Researcher: The target is an OmpR/PhoB-type domain-containing protein from Sphingomonadales.

Target sequence: MPNQTCPHCGEQLVEDTKIAYGNIIVEDRGVLYFQGERLELPRVQHQIVEALIAARGRALTRSYLAEWLDGDVFDQSISVYVGRVRSTFREIDPDFDQIVSVRGFAAYKWEFKSGRGHRVTH

Starting minibinder sequence: SREEYERKREEYIKKIEKMSRRLKRLADSSDEGKKLEDIYKDPLKDMIRELEDILEEEDDEEMKRDFESFEQVFDVFKSAFEAEAREVERRLQ

The two are predicted to dock like this:
Amino acid sequence: MPNQTCPHCGEQLVEDTKIAYGNIIVEDRGVLYFQGERLELPRVQHQIVEALIAARGRALTRSYLAEWLDGDVFDQSISVYVGRVRSTFREIDPDFDQIVSVRGFAAYKWEFKSGRGHRVTH
Amino acid sequence: SREEYERKREEYIKKIEKMSRRLKRLADSSDEGKKLEDIYKDPLKDMIRELEDILEEEDDEEMKRDFESFEQVFDVFKSAFEAEAREVERRLQ
Repeated sequence: MPNQTCPHCGEQLVEDTKIAYGNIIVEDRGVLYFQGERLELPRVQHQIVEALIAARGRALTRSYLAEWLDGDVFDQSISVYVGRVRSTFREIDPDFDQIVSVRGFAAYKWEFKSGRGHRVTH
Repeated sequence: SREEYERKREEYIKKIEKMSRRLKRLADSSDEGKKLEDIYKDPLKDMIRELEDILEEEDDEEMKRDFESFEQVFDVFKSAFEAEAREVERRLQ
């Protein structure tokens, strides 16, 4: 079984199942790392981050996010939950701006801003 | 008609601006208000942008569908905002 020791590199995972994009590592059970800082999110927020990070910069519609959440929230509520996600990341980085709204708030994407973390090349 | 939707857009912009002013007052008054601003400021700006974009759509039926979708999202958003804003204001009294 692979052992990993560095949560700051997207390809180097602390545990068995991880996804990574930019300076974010998403782990199971509501845990993620942002700029090396461990962050625990409520379930809905974690799932939204997971979807956006898995999309690797592609925009996801409110309808897609609602389906990703399997009926836990209506698509009309997605904008409020995205705001809550942004607020949580701003506890670590007050200038956090990586979740970008597309066509107003019809869709969202995760946009990694170069120079803020390490680059993953693999 | 498009003129009716233009008037509706202006009405929604006024509502959003009123919410923005309330949000700014709360953020200037407390740490709880600043947290609320972190949640709601970006969506308020996004809503104005969407309203501007909706009426640029040349297809009237698509424009109407987009506006109707906006109205549903706005209603949920406003309800959440007002509930949280009232709670912060209650704690500041």

Modeller: All structures and outcomes here are computed predictions, not measurements.

Researcher: In the binder's second helix, Glu50 lies against target Phe105 and hydrogen-bonds to its backbone, while Val76 in the third touches target Gln76. What do Glu50Leu and Val76Ser do?

Modeller: The variant ranks worse, with no reliable binding pose. Leucine cannot make that hydrogen bond and serine offers less nonpolar surface, so either could be responsible.

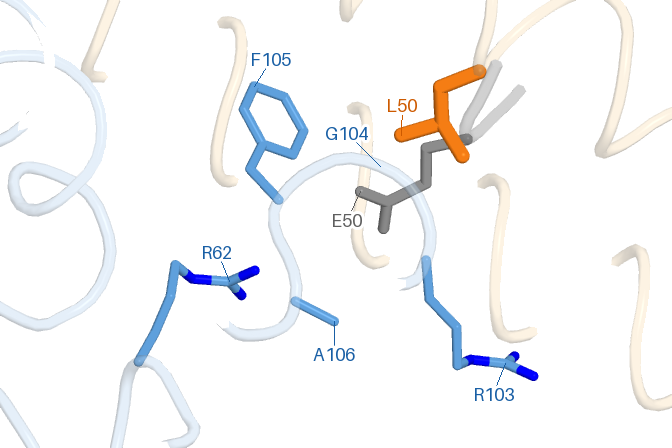
Glu50Leu near target Arg62 and Phe105, with the old side chain gray, the new one orange and target residues blue. Dashes in these pictures mark polar contacts in a single prediction; a bond that most other predictions lack is treated as absent in the text.

Researcher: Binder Val73 rests against target Gln76 and Phe105. What about Val73Gln?

Modeller: That is a large predicted gain, and it becomes the parent sequence. Gln73 lies against target Arg62, while binder Glu50 gains a salt bridge to that arginine and a hydrogen bond to the target's Ala106 backbone. A longer, polar side chain probably suits this charged neighborhood.

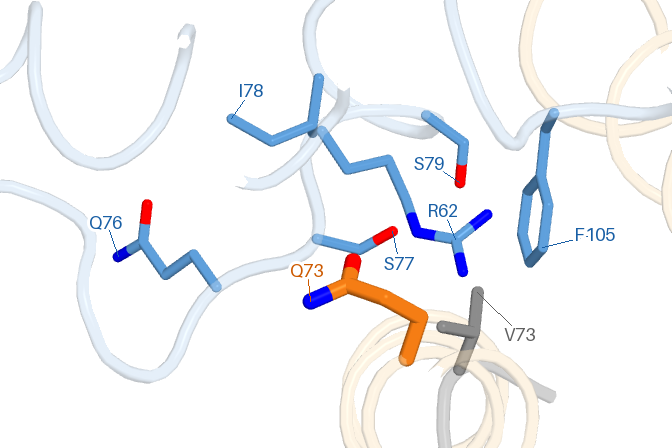
Val73Gln with target Arg62, Gln76 and Phe105.

Researcher: Next are Met47Gln and Glu84His. The methionine contacts target Phe105, and the glutamate forms a salt bridge with target Arg84.

Modeller: Together they rank far worse, and the model cannot place the binder with confidence. The pair gives up both a nonpolar side chain and a negative charge, and their effects cannot be separated.

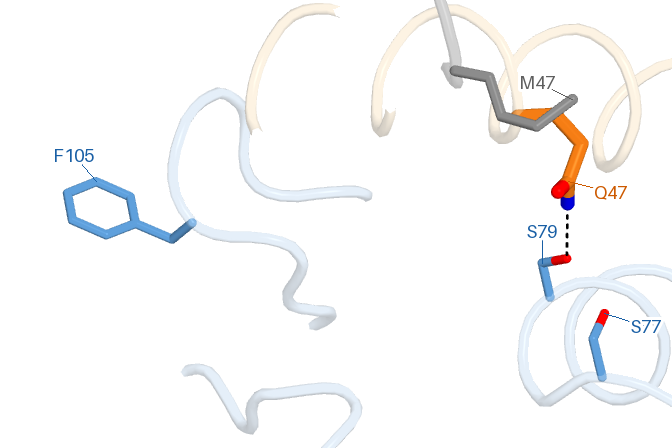
Met47Gln with target Ser79 and Phe105.

Researcher: And Glu84Tyr alone, replacing that partner of target Arg84?

Modeller: It is computed to be strongly unfavorable. No dependable pose emerges, which suggests that the salt bridge helps anchor the third helix.

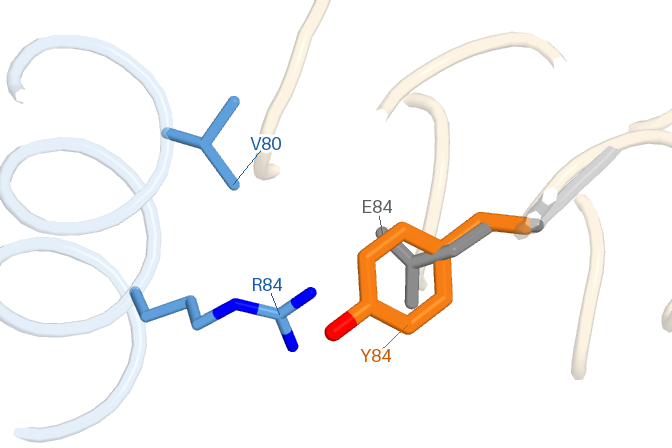
Glu84Tyr, laid onto the parent's pose, beside target Val80 and Arg84.

Researcher: Binder Ile39 covers target Gly83 and Arg84, and binder Ser69 starts out hydrogen-bonded to target Arg62. How do Ile39Gly and Ser69Asp fare?

Modeller: The predicted loss is large. Asp69 forms a salt bridge with target Arg62, but Gly39 only grazes target Gly83 and Ser87. Lost packing and glycine's poor fit in helices may outweigh the new pairing, though neither mutation appears alone.

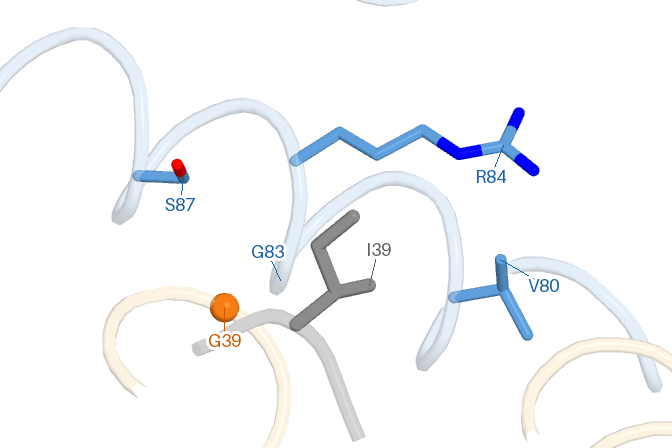
Ile39Gly with target Gly83, Arg84 and Ser87.

Researcher: What about Ala80Ile with Glu84Asp? The alanine just brushes target Val80, and the glutamate pairs with target Arg84.

Modeller: The ranking is essentially unchanged, so the parent sequence stays. Ile80 meets target Ser77 and Val80, and Asp84 keeps the salt bridge. Binder Asp42 gains a bridge to target Arg86, while binder Glu50 loses its bond to target Ala106. A shorter acid seems tolerable at 84, at least in this combination.

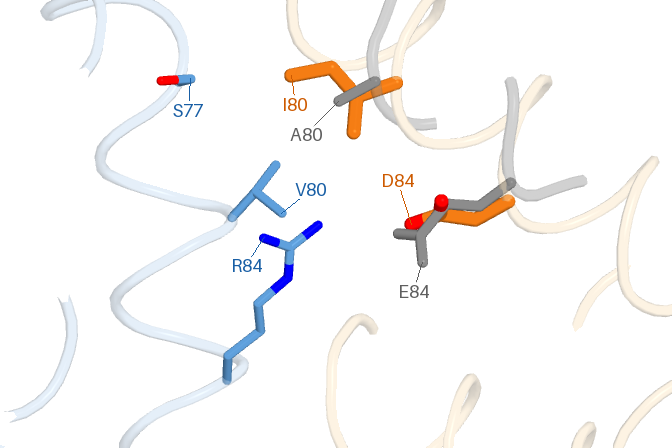
Ala80Ile and Glu84Asp with target Ser77, Val80 and Arg84.

Researcher: Now Asp38Trp and Glu50Phe. Asp38 lightly touches target Gly83 and Ser87, while Glu50 pairs with target Arg62 and hydrogen-bonds to the target backbone at Phe105 and Ala106.

Modeller: By the model, this variant is much less likely to bind. Trp38 spreads over target Ser87, Arg90 and Glu91, but Phe50 retains only contact with target Phe105. The added surface probably cannot replace the glutamate's polar bonds.

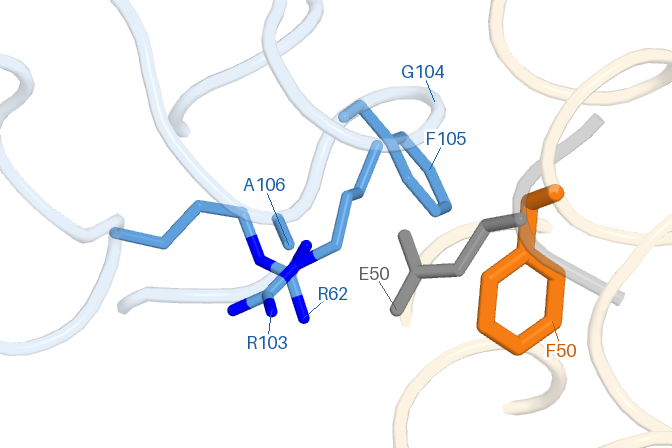
Glu50Phe with target Arg62, Phe105 and Ala106.

Researcher: Binder Asp46 hydrogen-bonds to target Ser101 and lies against Gly104 and Phe105, and binder Phe70 also touches that phenylalanine. What follows from Asp46Lys and Phe70Leu?

Modeller: A large predicted loss, with the pose left uncertain. Lysine brings positive charge to an arginine-rich surface and leucine removes an aromatic contact, so both are plausible causes.

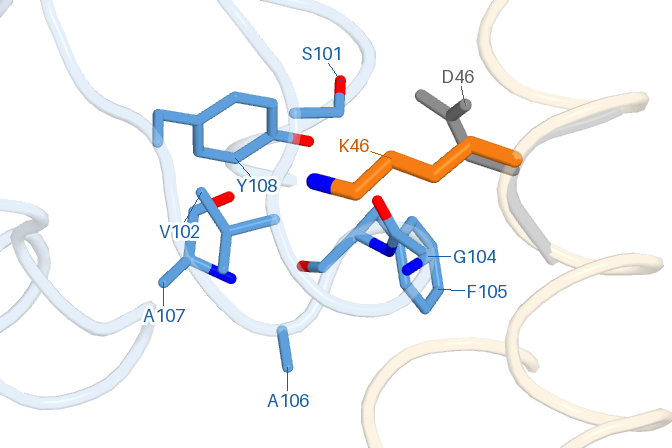
Asp46Lys, laid onto the parent's pose, near target Ser101, Gly104 and Phe105.

Researcher: Suppose Ala80Glu comes with Glu84Ala, changing the light contact with target Val80 and the partner of target Arg84.

Modeller: That ranks far worse and yields no trustworthy pose. An acid one helical turn away apparently cannot stand in for Glu84, and it may sit poorly beside the target's nonpolar valine.

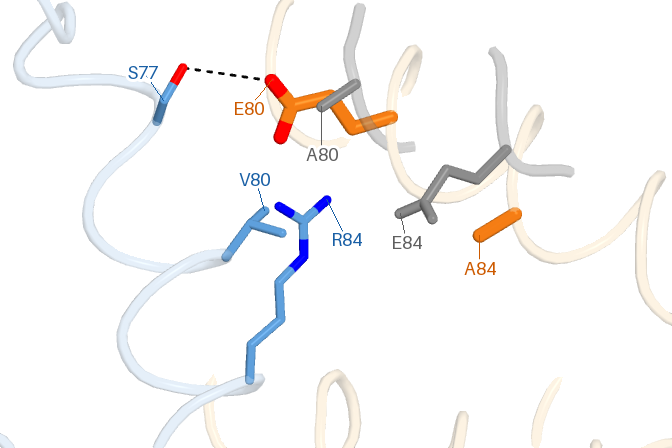
Ala80Glu and Glu84Ala with target Ser77, Val80 and Arg84.

Researcher: Binder Asp42 forms a salt bridge with target Arg90, and binder Phe77 leans on target Val80. What about Asp42Ala and Phe77Tyr?

Modeller: The pair is computed to be highly unfavorable. Tyr77 still meets the valine, but Ala42 only skims target Arg86. Although binder Asp38 takes over pairing with target Arg90, losing the acid at 42 is a likely cost, and the new hydroxyl could contribute.

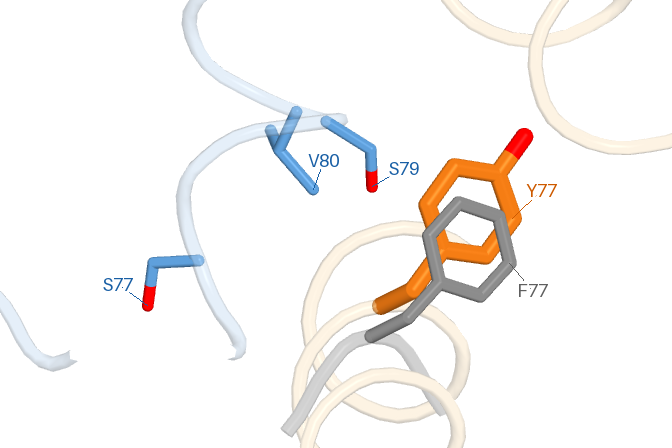
Phe77Tyr with target Ser77, Ser79 and Val80.

Researcher: Then Asp38Ser and Glu82Gln? Asp38 makes only glancing contact with target Gly83 and Ser87, and Glu82 has no consistent partner on the target.

Modeller: This variant ranks better, and both mutations enter the parent sequence. Ser38 hydrogen-bonds to target Ser87, while Gln82 still makes no lasting contact. The small hydroxyl side chain may fit better here, but an indirect effect of Gln82 remains possible.

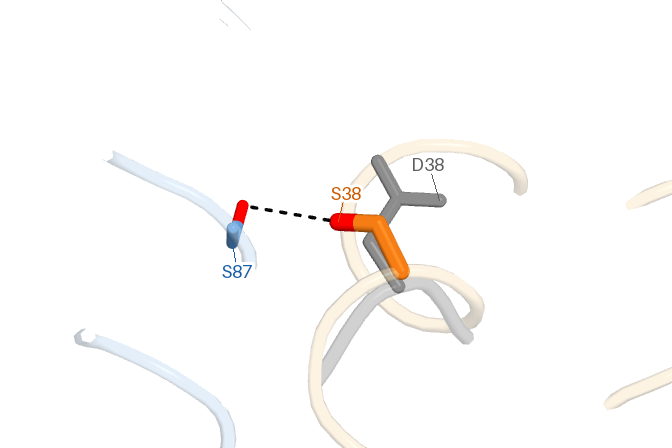
Asp38Ser with target Ser87.

Researcher: What does Phe70Trp do to the binder ring that rests against target Phe105?

Modeller: It makes binding less likely, by the model. Trp70 has no stable target contact, and binder Asp46 and Met47 also lose touch with target Phe105. Binder Glu52 pairs with target Arg103, but binder Arg49 comes close to that same positive charge. The larger ring seems to shift how the target's loop is held.

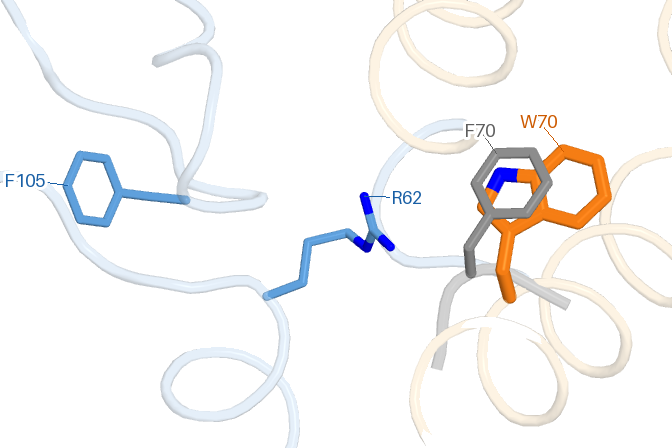
Phe70Trp with target Arg62 and Phe105.

Researcher: Consider Asp46Asn and Met47Gly. Asp46 bonds to target Ser101 and touches Gly104 and Phe105, and Met47 also meets that phenylalanine.

Modeller: They rank far worse, without a convincing pose. The missing charge, the missing methionine side chain or a helix loosened by glycine could each explain it.

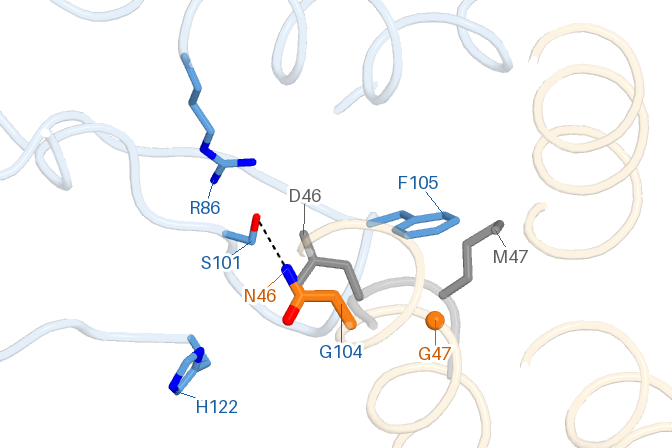
Asp46Asn and Met47Gly with target Arg86, Ser101 and Phe105.

Researcher: And Asp46Gln, at that same site by target Ser101, with Val76Thr, where the binder's valine contacts target Gln76 and Ser77?

Modeller: The predicted loss is again large, and the binder's placement is uncertain. Lysine, asparagine and glutamine all remove the acid at 46, which hints that its charge matters, but each comes with another mutation.

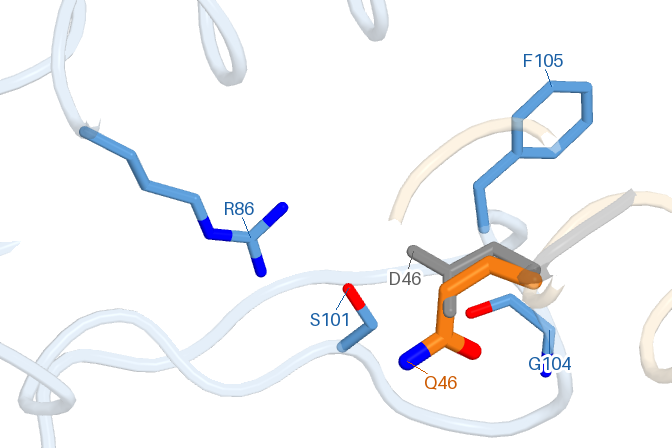
Asp46Gln, laid onto the parent's pose, near target Arg86, Ser101 and Phe105.

Researcher: Glu50 still pairs with target Arg62 and bonds to the target backbone at Phe105 and Ala106. What about Glu50Lys?

Modeller: It is computed to be very unfavorable, and no reliable pose results. Lysine probably repels the arginine, and it cannot accept hydrogen bonds as a carboxylate does.

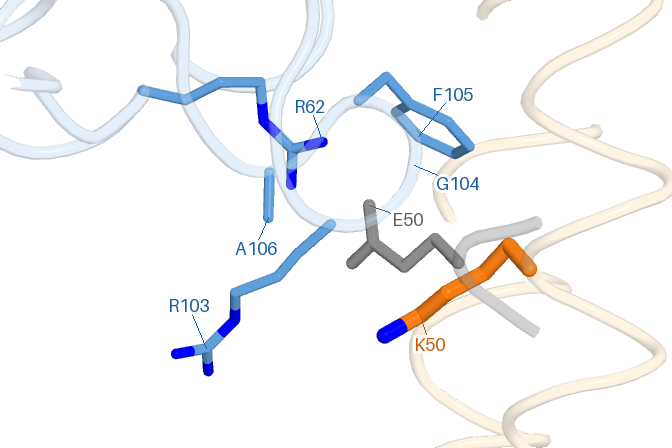
Glu50Lys with target Arg62, Phe105 and Ala106.

Researcher: Binder Gln73 lies against target Arg62 and now hydrogen-bonds to target Ser77. How does Gln73Arg compare?

Modeller: It ranks far worse, and the model settles on no clear arrangement. A bulky positive side chain beside target Arg62 is the likely problem, so length and polarity alone seem insufficient.

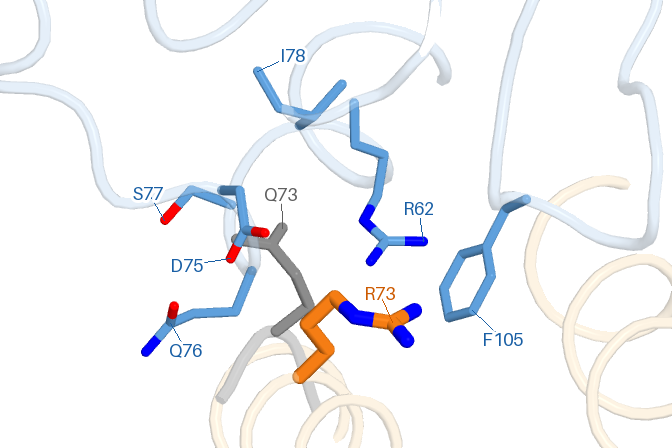
Gln73Arg with target Arg62, Gln76 and Ser77.

Researcher: What if Glu50Ser replaces the glutamate that links target Arg62 and the neighboring loop backbone?

Modeller: Binding becomes much less likely, by the model. Ser50 touches only target Phe105, and although binder Gln73 gains a hydrogen bond to target Arg62, binder Tyr40 and Pro43 lose contacts. Since leucine, phenylalanine and lysine also appear only in losing variants, position 50 probably needs the glutamate's charge and reach.

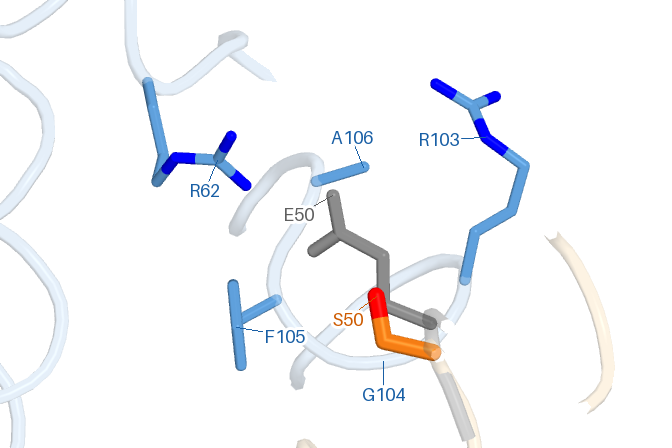
Glu50Ser with target Arg62, Phe105 and Ala106.

Researcher: Next, Asp46Glu and Arg49Asp. Asp46 bonds to target Ser101 and touches Gly104 and Phe105, while Arg49 just grazes that glycine.

Modeller: This is a predicted gain, and both join the parent sequence. Glu46 reaches target Arg86 for a salt bridge while still touching Ser101. Asp49 pairs with target Arg103, as do binder Glu52 and Asp53, while binder Met47 and Glu50 let go of target Phe105. Better charge matching probably outweighs that lost packing, though the credit cannot be divided between the mutations.

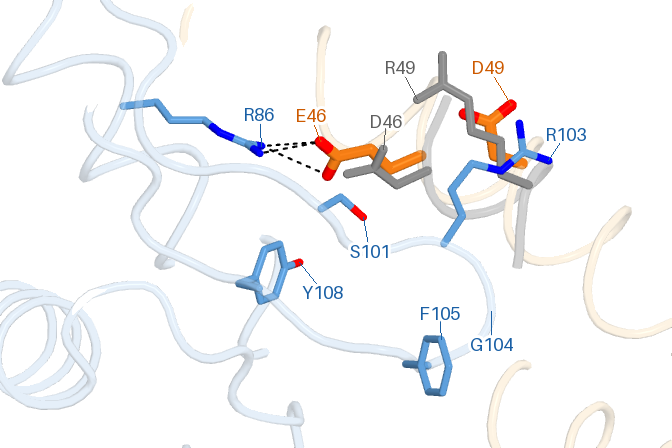
Asp46Glu and Arg49Asp with target Arg86, Ser101 and Arg103.

Researcher: Binder Pro43 sits in light contact with target Ser79, Gly83 and Arg86. What does Pro43Ile do?

Modeller: It ranks worse. Ile43 presses against target Ser79 and binder Met47 regains target Phe105, but binder Asp49 and Glu52 lose their salt bridges to target Arg103. Proline may shape the helix so that those acids line up with the arginine.

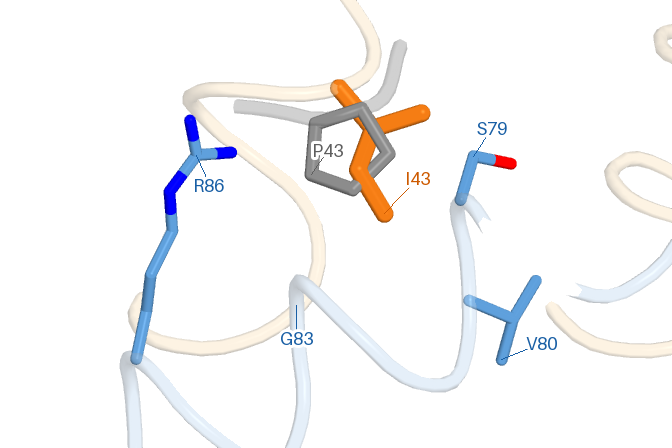
Pro43Ile with target Ser79, Gly83 and Arg86.

Researcher: Which design is best overall?

Modeller: The one carrying Asp38Ser, Asp46Glu, Arg49Asp, Val73Gln and Glu82Gln. It ranks far better than the start, and its predicted interface is confident.

Final sequence: SREEYERKREEYIKKIEKMSRRLKRLADSSDEGKKLESIYKDPLKEMIDELEDILEEEDDEEMKRDFESFEQQFDVFKSAFQAEAREVERRLQ

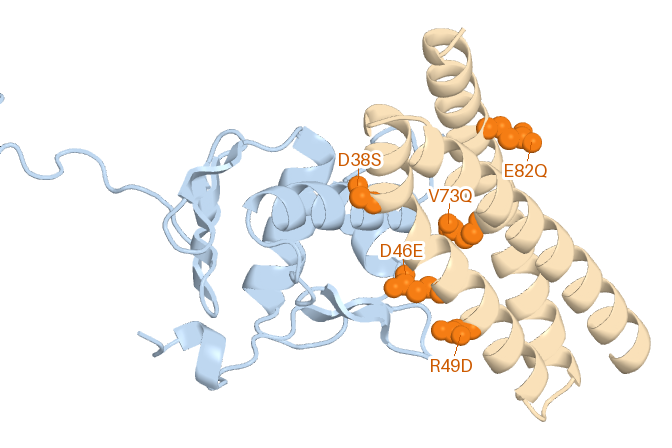
The final complex, with the target pale blue, the binder pale orange and side chains that differ from the start as orange spheres.

Researcher: What does this target want from a binder?

Modeller: The predictions favor acids facing its arginines. Binder Glu50 pairs with target Arg62 and binder Glu84 with target Arg84, and single mutations support both, though aspartate may serve at 84. Binder Asp42 meets target Arg90, Glu46 meets target Arg86, and Asp49, Glu52 and Asp53 gather around target Arg103.

Neutral polar side chains are favored at binder 73, with glutamine beside target Arg62, and probably at 38, with serine bonding to target Ser87. Binder Lys35 reaches target Ser87 and Glu91. Close packing comes from binder Ile39 over target Gly83 and Arg84, Val76 by target Gln76 and Ser77, and Tyr40, Phe77 and Ala80 around target Val80.

The predictions argue against positive charge near target Arg62, removing the paired acids, and replacing binder Phe70 with tryptophan or Pro43 with isoleucine. Glycine in the second helix is also suspect, although it appears only alongside other mutations.